# Reading the interface between a minibinder and DnaC

The target, from the Actinomycetes DNA replication protein DnaC: MAISAAEVDDRSERRRTRRINDAHFPRLKRLADFKVEQVPGLQPAQLATLAKGGYLAAGEPVVLLGDSGTGKSHLLIGLGLAACEQGRRVRYVTTAQLVNELVEAADERVLSRVVGRYGRLDLLLLDEVGYVKIDPRGAELLFQVITEREERASIGLATNLPFSEWGSVFTDARLVAAIVDRVTFNAHIIETGSQSYRLGSKTKPQPT

The starting binder, 63 residues long: RSALDTFREMSNRNLRRGSKNRLEMFDAFYQIFKDLMEREGKYTPEEIRRLYEAYEDFRRRMQ

The predicted pose of the binder on its target:
């Protein structure tokens, strides 16, 4: 009753292809093609460790912080492809696309089904956080997806805003703090530019 | 439920969970809640100062 090595390889290849197709990557960008020297704070060994996917088993977030054009989307997609090649269920979306999908699902009264579908992913890749303001309804829906996945399923996100400034984009301040709490817990934080975006890593907040 | 009470609850949760980047999280939480309180405009300088005092207390307890 043993399945042959050739049959195992064929089943693994079909799964990998299915995972890549289901992820809906806007383009296929592999980690092998990423010029790690573009990111001064990222060592090749650090990238290789992330690519192995240990963070996925632990459900740990990965957060890419930096200005536009610093390679965040390439890294995000590359990590997603590596996860797909390991048989993981992955989905890539921009923040605006996810919010729009959730609003539509709520309007069509299928929100629970869509939130559950996002909750079953091993890796949700959320790109372009901070590019547009998100009204309170959108923030609430996004929070439901994040909560559904809490501590058991990884999120990878890319943002051009330090977390301390997310209140300027998420207009519901109560929810923004809760979202930041969830996406930074045990997160692997990578700064992709020369300017530090980490929360308080270089400057302690001061009263005014 | 006040902004200060919410800040304290989230900060206590962070202390109990043992996150590897807790310091960065406290700093971000403080700034987010400070911006919230200033934006709403219904908080006295004393209340904003008490937020800072709570933040300093939590930051100190992490060390």
């Amino acid at each position: 009753m043993a399945i042959s090595a050739a049959e195992v390889d064929d089943r693994s290849e079909r799964r990998r292809t299915r995972r890549i197709n289901d992820a809906h990557f806007p383009r296929l960008k592999r980690l092998a093609d990423f010029k790690v020297e573009q990111v001064p704070g990222l060592q090749p060994a650090q990238l290789a460790t992330l690519a192995k996917g240990g963070y996925l088993a632990a459900g740990e977030p990965v957060v890419l912080l930096g200005d536009s054009g610093t390679g965040k989307s390439h890294l995000l997609i590359g990590l997603g492809l590596a996860a797909c090649e390991q048989g993981r269920r992955v989905r890539y979306v921009t923040t605006a696309q996810l919010v729009n999908e959730l609003v539509e699902a709520a309007d069509e009264r299928v929100l629970s089904r869509v939130v559950g579908r996002y909750g079953r992913l091993d890796l949700l890749l959320l790109d372009e956080v901070g590019y547009v303001k998100i009204d309170p309804r959108g923030a609430e829906l996004l929070f439901q997806v994040i909560t559904e996945r809490e501590e058991r399923a990884s999120i990878g996100l890319a943002t051009n805003l330090p977390f301390s400034e997310w209140g300027s984009v998420f207009t519901d301040a109560r929810l923004v703090a809760a979202i930041v709490d969830r996406v930074t817990f045990n997160a692997h934080i990578i700064e992709t530019g020369s300017q530090s975006y980490r929360l308080g890593s270089k400057t302690k907040p001061q009263p005014t | 439920r006040s902004a200060l009470d919410t800040f304290r609850e989230m900060s206590n949760r962070n202390l109990r969970r043992g996150s590897k980047n807790r310091l960065e999280m406290f700093d971000a939480f403080y700034q987010i809640f400070k911006d919230l309180m200033e934006r709403e405009g219904k908080y006295t300088p004393e209340e904003i100062r008490r937020l800072y005092e709570a933040y300093e207390d939590f930051r100190r307890r992490m060390q």

The site centers on a target helix that carries Ala173, Arg174, Ala177 and Asp181. Nearby lie Phe163, Ser164 and Gly167, a loop containing Phe185, and the target's C-terminal tail. The binder's first helix and the loop after it meet Asp181 and Phe185, its second helix spans the site, and its third lies against the tail.

All structures and binding effects described here are computed, and none is measured. Each design makes one mutation in the baseline, the best design up to that point.

## The target's tail

Binder Glu38, on the second helix, forms a hydrogen bond with target Thr208. Is the interaction with the target likely to be reinforced by mutating Glu38 to Ser?

No, it is likely left as is, and the baseline stays. Ser38 has no lasting partner, while binder Lys34 gains hydrogen bonds to the backbone of target Gln206 and Thr208. Some contacts with target Asp181 and Thr184 lapse, so gains and losses may roughly cancel.

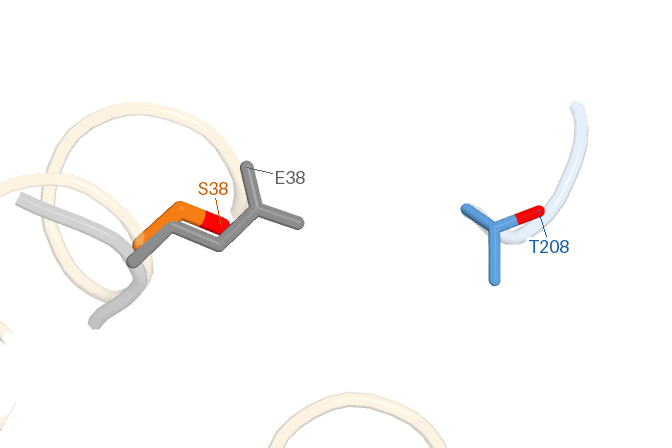
Glu38 to Ser beside target Thr208, with the old side chain gray, the new one orange and the target blue. Here and below, any dashes link polar atoms that lie close in one sampled model; the text goes by what most predictions agree on, which may be fewer bonds.

On the third helix, binder Arg59 rests against target Lys204. Does the Arg59 to Tyr design bind less well than the baseline?

No, it is predicted to bind about as well, and Arg59 is kept. Tyrosine touches the same lysine, while binder Asn14 loses its hydrogen bond to target Asp181. Removing a positive charge near a lysine can relieve repulsion, but there seems little to gain here.

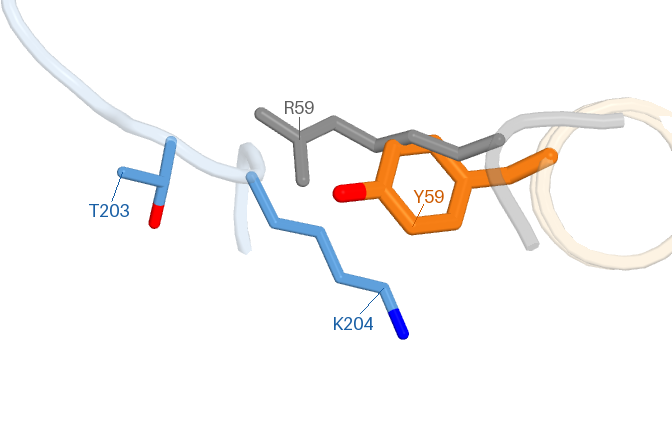
Arg59 to Tyr, with target Thr203 and Lys204.

## The second helix across the site

Binder Ile32 sits against target Ser164 and Ala177. We need a binder at least as good as the baseline. Does Ile32 to Trp clear that bar?

No, it is predicted to fall far short. The design has no reliable placement on the target, so its contacts cannot be read. One plausible explanation is that tryptophan's rigid double ring is too bulky for this space.

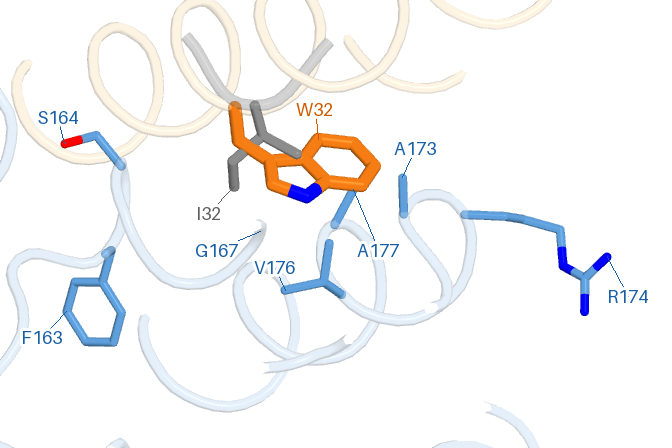
Ile32 to Trp, laid onto the baseline's pose among target Phe163, Ser164, Ala173, Val176 and Ala177.

Its neighbor in the binder, Phe33, also touches target Ala177. Would swapping the baseline for the Phe33 to Pro design improve our hit?

No, the prediction is a setback, and the binding pose is uncertain. Proline lacks the backbone NH needed for a helical hydrogen bond, so it probably distorts the second helix as well as removing an aromatic contact.

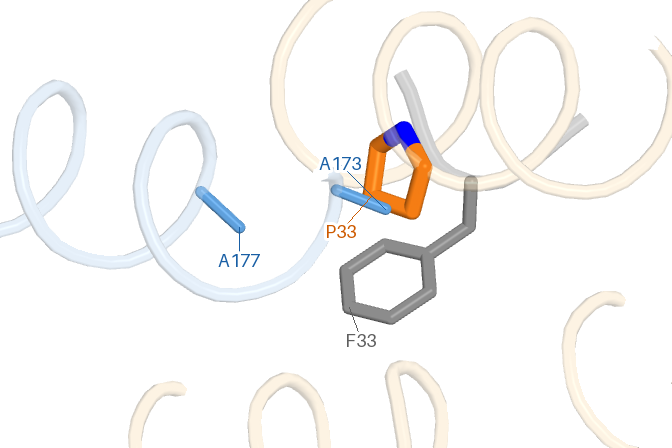
Phe33 to Pro, with target Ala173 and Ala177.

Farther along, binder Arg39 donates a hydrogen bond to the backbone of target Gly167. Does Arg39 to Trp make this a better binder?

No, it is expected to make a worse one. No dependable pose emerges, but a stiff aromatic group may be a poor substitute for a long, flexible, positively charged side chain.

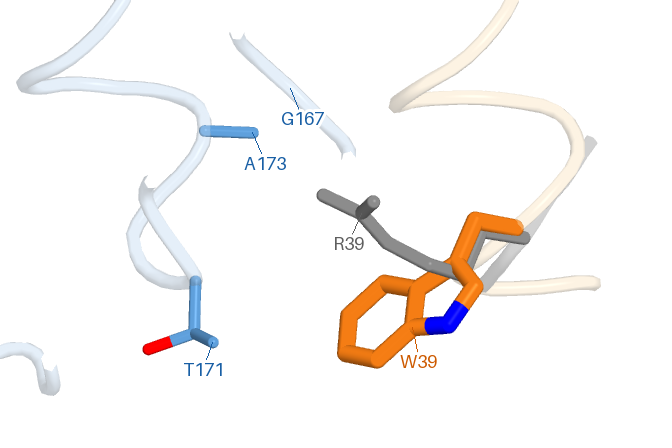
Arg39 to Trp, overlaid on the baseline's pose near target Gly167, Thr171 and Ala173.

The same binder arginine, with its bond to target Gly167, can also be exchanged for a small polar residue. Should Arg39 to Thr be considered a downgrade?

Yes, a large predicted downgrade, again without a trustworthy pose. Threonine is short, uncharged and branched close to the backbone, which suits helices poorly. Both replacements suggest that arginine's charge or flexible reach matters, though neither isolates the hydrogen bond as the cause.

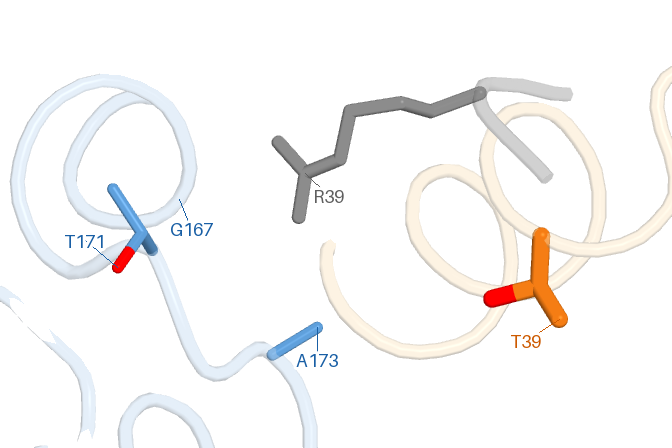
Arg39 to Thr, overlaid on the baseline's pose near target Gly167, Thr171 and Ala173.

Binder Asp27 lies against target Leu199, Gly200 and Pro205. Is Asp27 to Ile likely to reinforce the interaction?

No, binding is likely about the same, so Asp27 stays. Isoleucine still touches Leu199 and Pro205 but leaves Gly200. Elsewhere, binder Asn21 reaches target Ile189 and binder Met25 parts from target Asp181. Nonpolar neighbors apparently do not guarantee a reward for a nonpolar side chain.

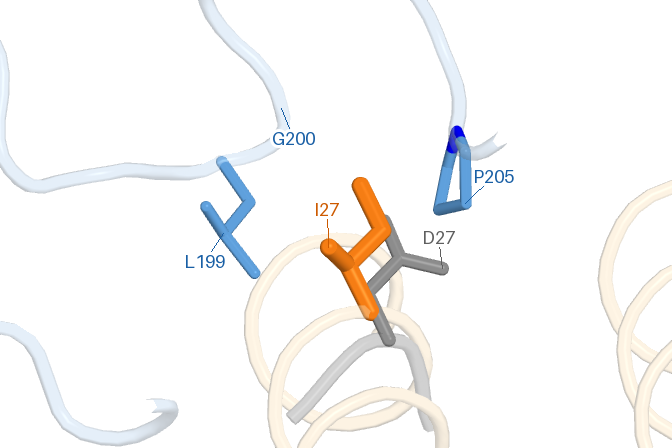
Asp27 to Ile, with target Leu199, Gly200 and Pro205.

Binder Leu36 makes a nonpolar contact with target Ala173. Does the Leu36 to Lys design bind less well than the baseline?

No, its computed binding is about as good, and the baseline is unchanged. Lysine still meets Ala173, probably because its hydrocarbon stem can stand in for leucine. Binder Arg39 loses its bond to target Gly167 at no evident cost, so that bond alone seems not to explain the arginine's value.

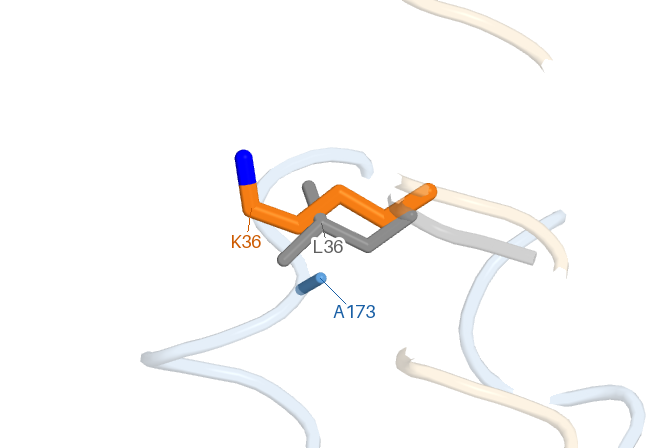
Leu36 to Lys beside target Ala173.

Return to binder Ile32, against target Ser164 and Ala177. If the bar is to match the baseline, does Ile32 to Val clear it?

No, it falls short in the prediction, and its placement is unsure. Valine is only one carbon smaller than isoleucine. Taken with tryptophan, this suggests a space that can be underfilled as well as overfilled.

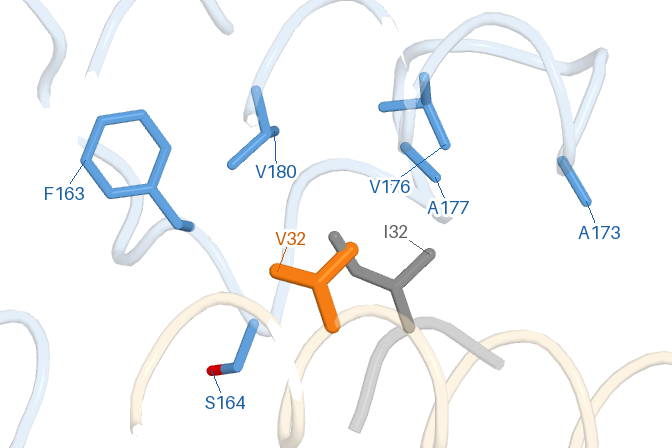
Ile32 to Val among target Phe163, Ser164, Ala173, Val176, Ala177 and Val180.

Near the start of the second helix, binder Glu24 forms a salt bridge with target Arg198 and touches Leu199. Would a switch to the Glu24 to Ile design improve our hit?

Yes, it is a predicted improvement and becomes the baseline. Ile24 lies against target Phe163 and Arg198. Binder Asn21 and Phe33 gain contacts with target Ile189 and Arg174 respectively, while binder Arg39 lets go of target Gly167. Covering an aromatic ring is probably worth more here than a salt bridge that must compete with water.

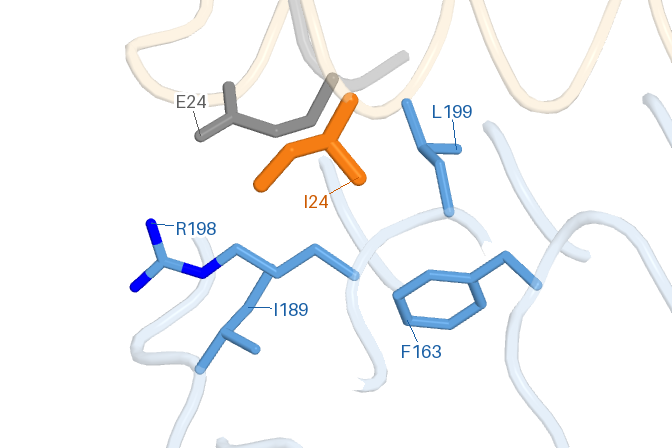
Glu24 to Ile, with target Phe163, Ile189, Arg198 and Leu199.

With Ile24 in place, binder Leu36 still touches target Ala173. Does Leu36 to Gln make a better binder?

Yes, it is predicted to, and Gln36 joins Ile24 in the baseline. Glutamine keeps the contact with Ala173 and adds a hydrogen bond to its backbone. Binder Phe33 also reaches that alanine, while Ile24 leaves target Arg198. The amide may help by making a bond that neither leucine nor lysine shows, although lysine is judged on a different baseline.

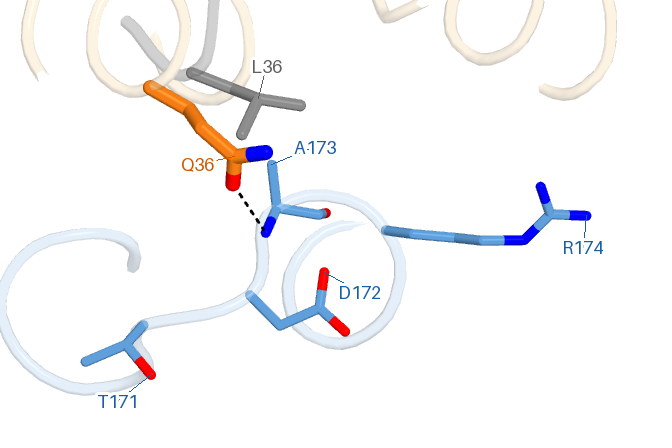
Leu36 to Gln, with target Thr171, Asp172, Ala173 and Arg174.

## The third helix beside the tail

In this baseline, binder Tyr52 only grazes target Lys204 and Pro205. Should we count Tyr52 to Arg as a downgrade?

No, it is modelled as essentially a lateral move and is not carried forward. Arginine just brushes target Gln206, and binder Lys20 loses a contact with target Ala187. Neither side chain engages the tail much, which may be why the exchange matters so little.

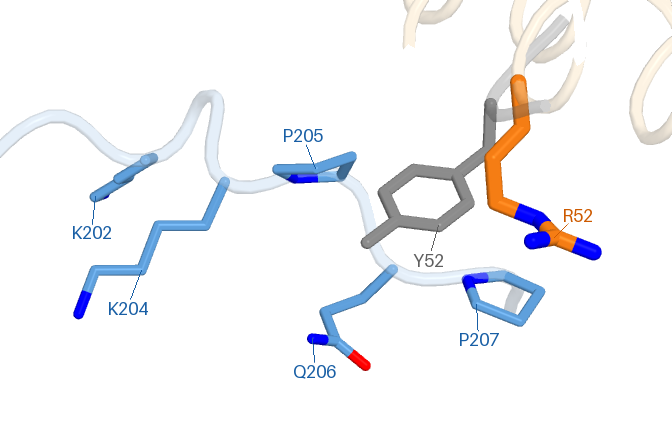
Tyr52 to Arg, with target Lys204, Pro205, Gln206 and Pro207.

## Around target Phe185 and Asp181

Binder Ser19, in the loop between the first two helices, leans on target Phe185. Is the interaction likely to be reinforced by Ser19 to Phe?

No, it is likely undermined. The new ring still meets Phe185, but binder Met25 loses contact with target Thr184. Pairing aromatic rings is often favorable, yet here a larger side chain may disturb the seating of the loop and the helix that follows.

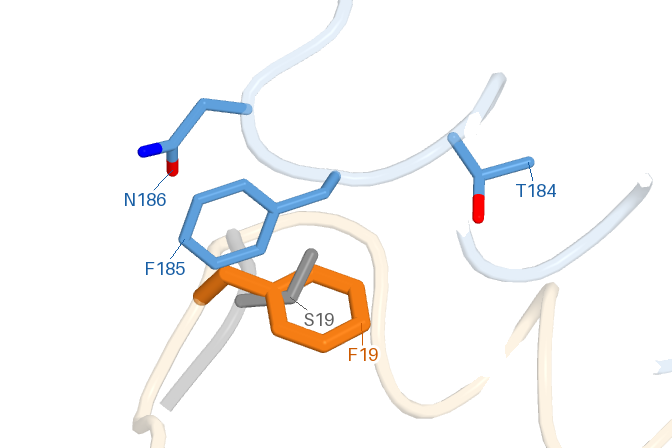
Ser19 to Phe, with target Thr184, Phe185 and Asn186.

Binder Ser19 therefore remains against target Phe185. Does the Ser19 to Leu design bind less well than the baseline?

Yes, its predicted binding is far weaker. Leu19 holds no steady contact, and binder Thr6 and Met25 separate from target Arg174 and Thr184 respectively. The loop seems to prefer small, polar serine to either hydrophobic replacement. Size alone cannot explain the order, since leucine is smaller than phenylalanine.

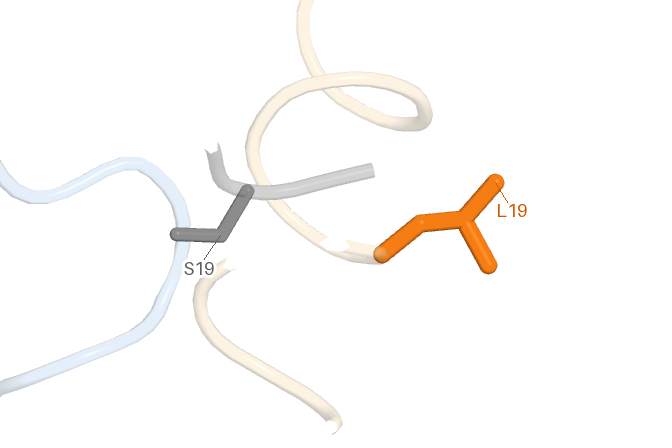
Ser19 to Leu, with the baseline laid onto the new pose and no target residue near enough to draw.

On the first helix, binder Arg17 forms a salt bridge with target Asp181 and lies along Phe185. We want at least the baseline's performance. Does Arg17 to Thr deliver it?

No, it is expected to fall short. Threonine still touches Phe185, but the salt bridge is gone, and binder Ile24 loses a contact with target Leu199. The likely cost is the missing positive charge beside the aspartate.

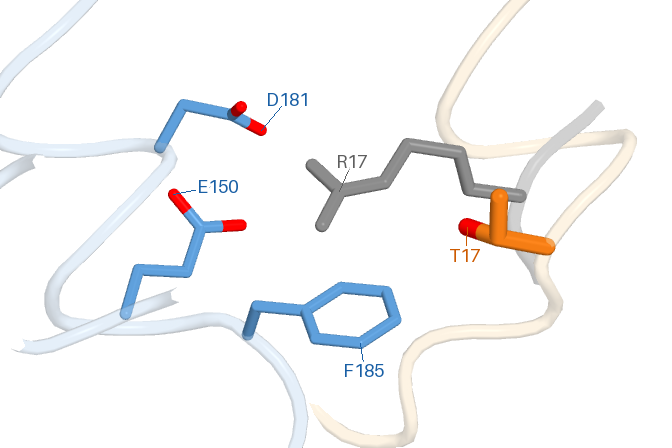
Arg17 to Thr, with target Glu150, Asp181 and Phe185.

## The nonpolar center

Binder Ile32 now rests on target Ala173 and Val176. Would trading the baseline for the Ile32 to Phe design improve our hit?

No, the computed change is lateral, and Ile32 stays. The ring keeps both partners and also reaches target Phe163, Ser164, Trp166, Gly167, Ala177 and Val180. However, binder Phe33 loses Ala177, and binder Arg59 comes close to the like charge of target Lys204. Phenylalanine seems to fit where tryptophan, on the starting design, may not, but its broader contact brings no net gain.

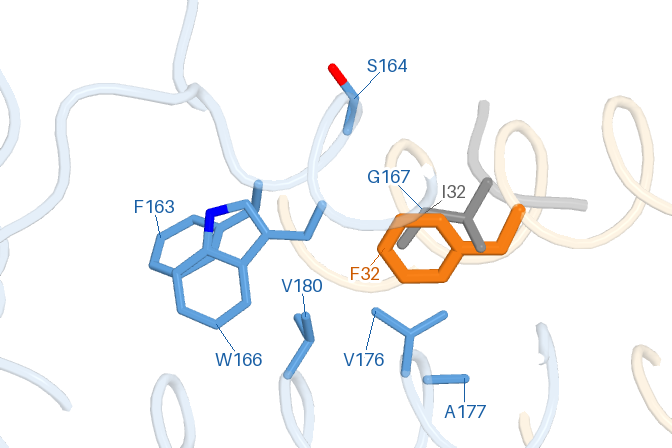
Ile32 to Phe among target Phe163, Ser164, Trp166, Gly167, Val176, Ala177 and Val180.

## Along the first helix

Binder Ala3, near the N-terminus, has no consistent contact with the target. Does Ala3 to Tyr make this a better binder?

Yes, a far better one by prediction, and Tyr3 enters the baseline. Tyrosine lies against target Arg174, which binder Thr6 no longer touches. Binder Met10 and Glu56 gain contacts with target Asp181 and Lys204 respectively, though binder Gln36 loses its hydrogen bond. Aromatic rings pair well with arginine's flat, charged group, so tyrosine plausibly anchors this end of the helix.

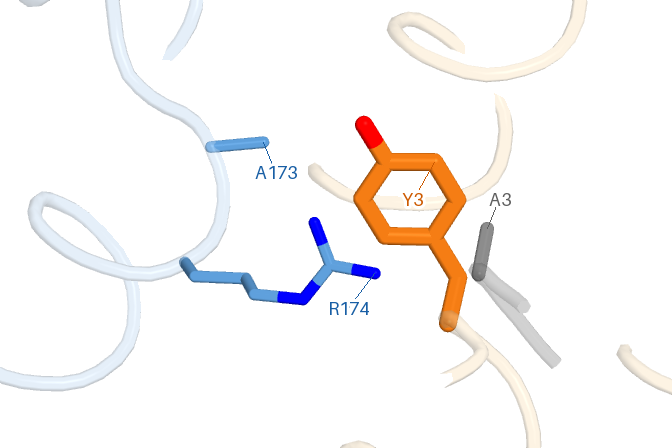
Ala3 to Tyr, with target Ala173 and Arg174.

Binder Asn12, on the same helix, has no regular partner on the target. Should Asn12 to Glu be regarded as a downgrade?

No, the prediction is essentially a lateral move, and Asn12 is kept. Glutamate also stays clear of the target, probably leaving its charge in water. Binder Phe29 and Glu56 lose packing against target Val180 and Lys204 respectively, with no apparent penalty.

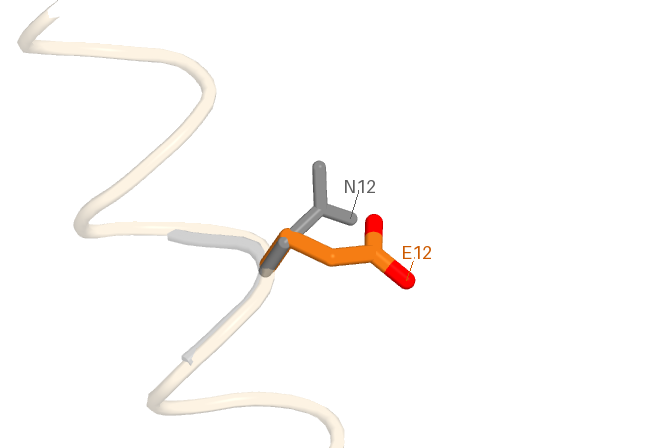
Asn12 to Glu, with no target residue close enough to be shown.

## The whole interface

The best design combines Glu24 to Ile, Leu36 to Gln and Ala3 to Tyr. It is predicted to bind far better than the start, and its interface is modelled with confidence.

Its sequence is: RSYLDTFREMSNRNLRRGSKNRLIMFDAFYQIFKDQMEREGKYTPEEIRRLYEAYEDFRRRMQ

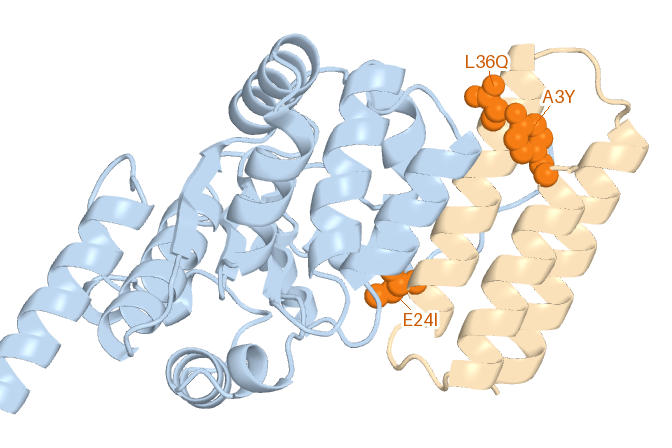
The final complex, with the target pale blue, the binder pale orange and the mutated side chains Tyr3, Ile24 and Gln36 as orange spheres.

The predictions favor a binder that covers the target's nonpolar center with its second helix. Binder position 24 does better with hydrophobic isoleucine against target Phe163 than with glutamate. Position 32 accepts isoleucine or phenylalanine, and binder Phe33 covers target Ala173, Arg174 and Ala177. Glutamine is favored at position 36, although its hydrogen bond does not persist in the best design.

Around that center, the predictions favor an aromatic tyrosine at binder position 3 against target Arg174, a long positive side chain at 17 near target Asp181 and Glu151, and a small polar residue at 19. Arginine is also preferred at 39, for reasons the contacts leave unexplained. The mutations at binder positions 27, 38, 52 and 59, which face the target's tail, make little difference.

For predicted binding, the choices to avoid are tryptophan or valine at binder position 32, proline at 33, large hydrophobic residues at 19, threonine at 17, and tryptophan or threonine at 39.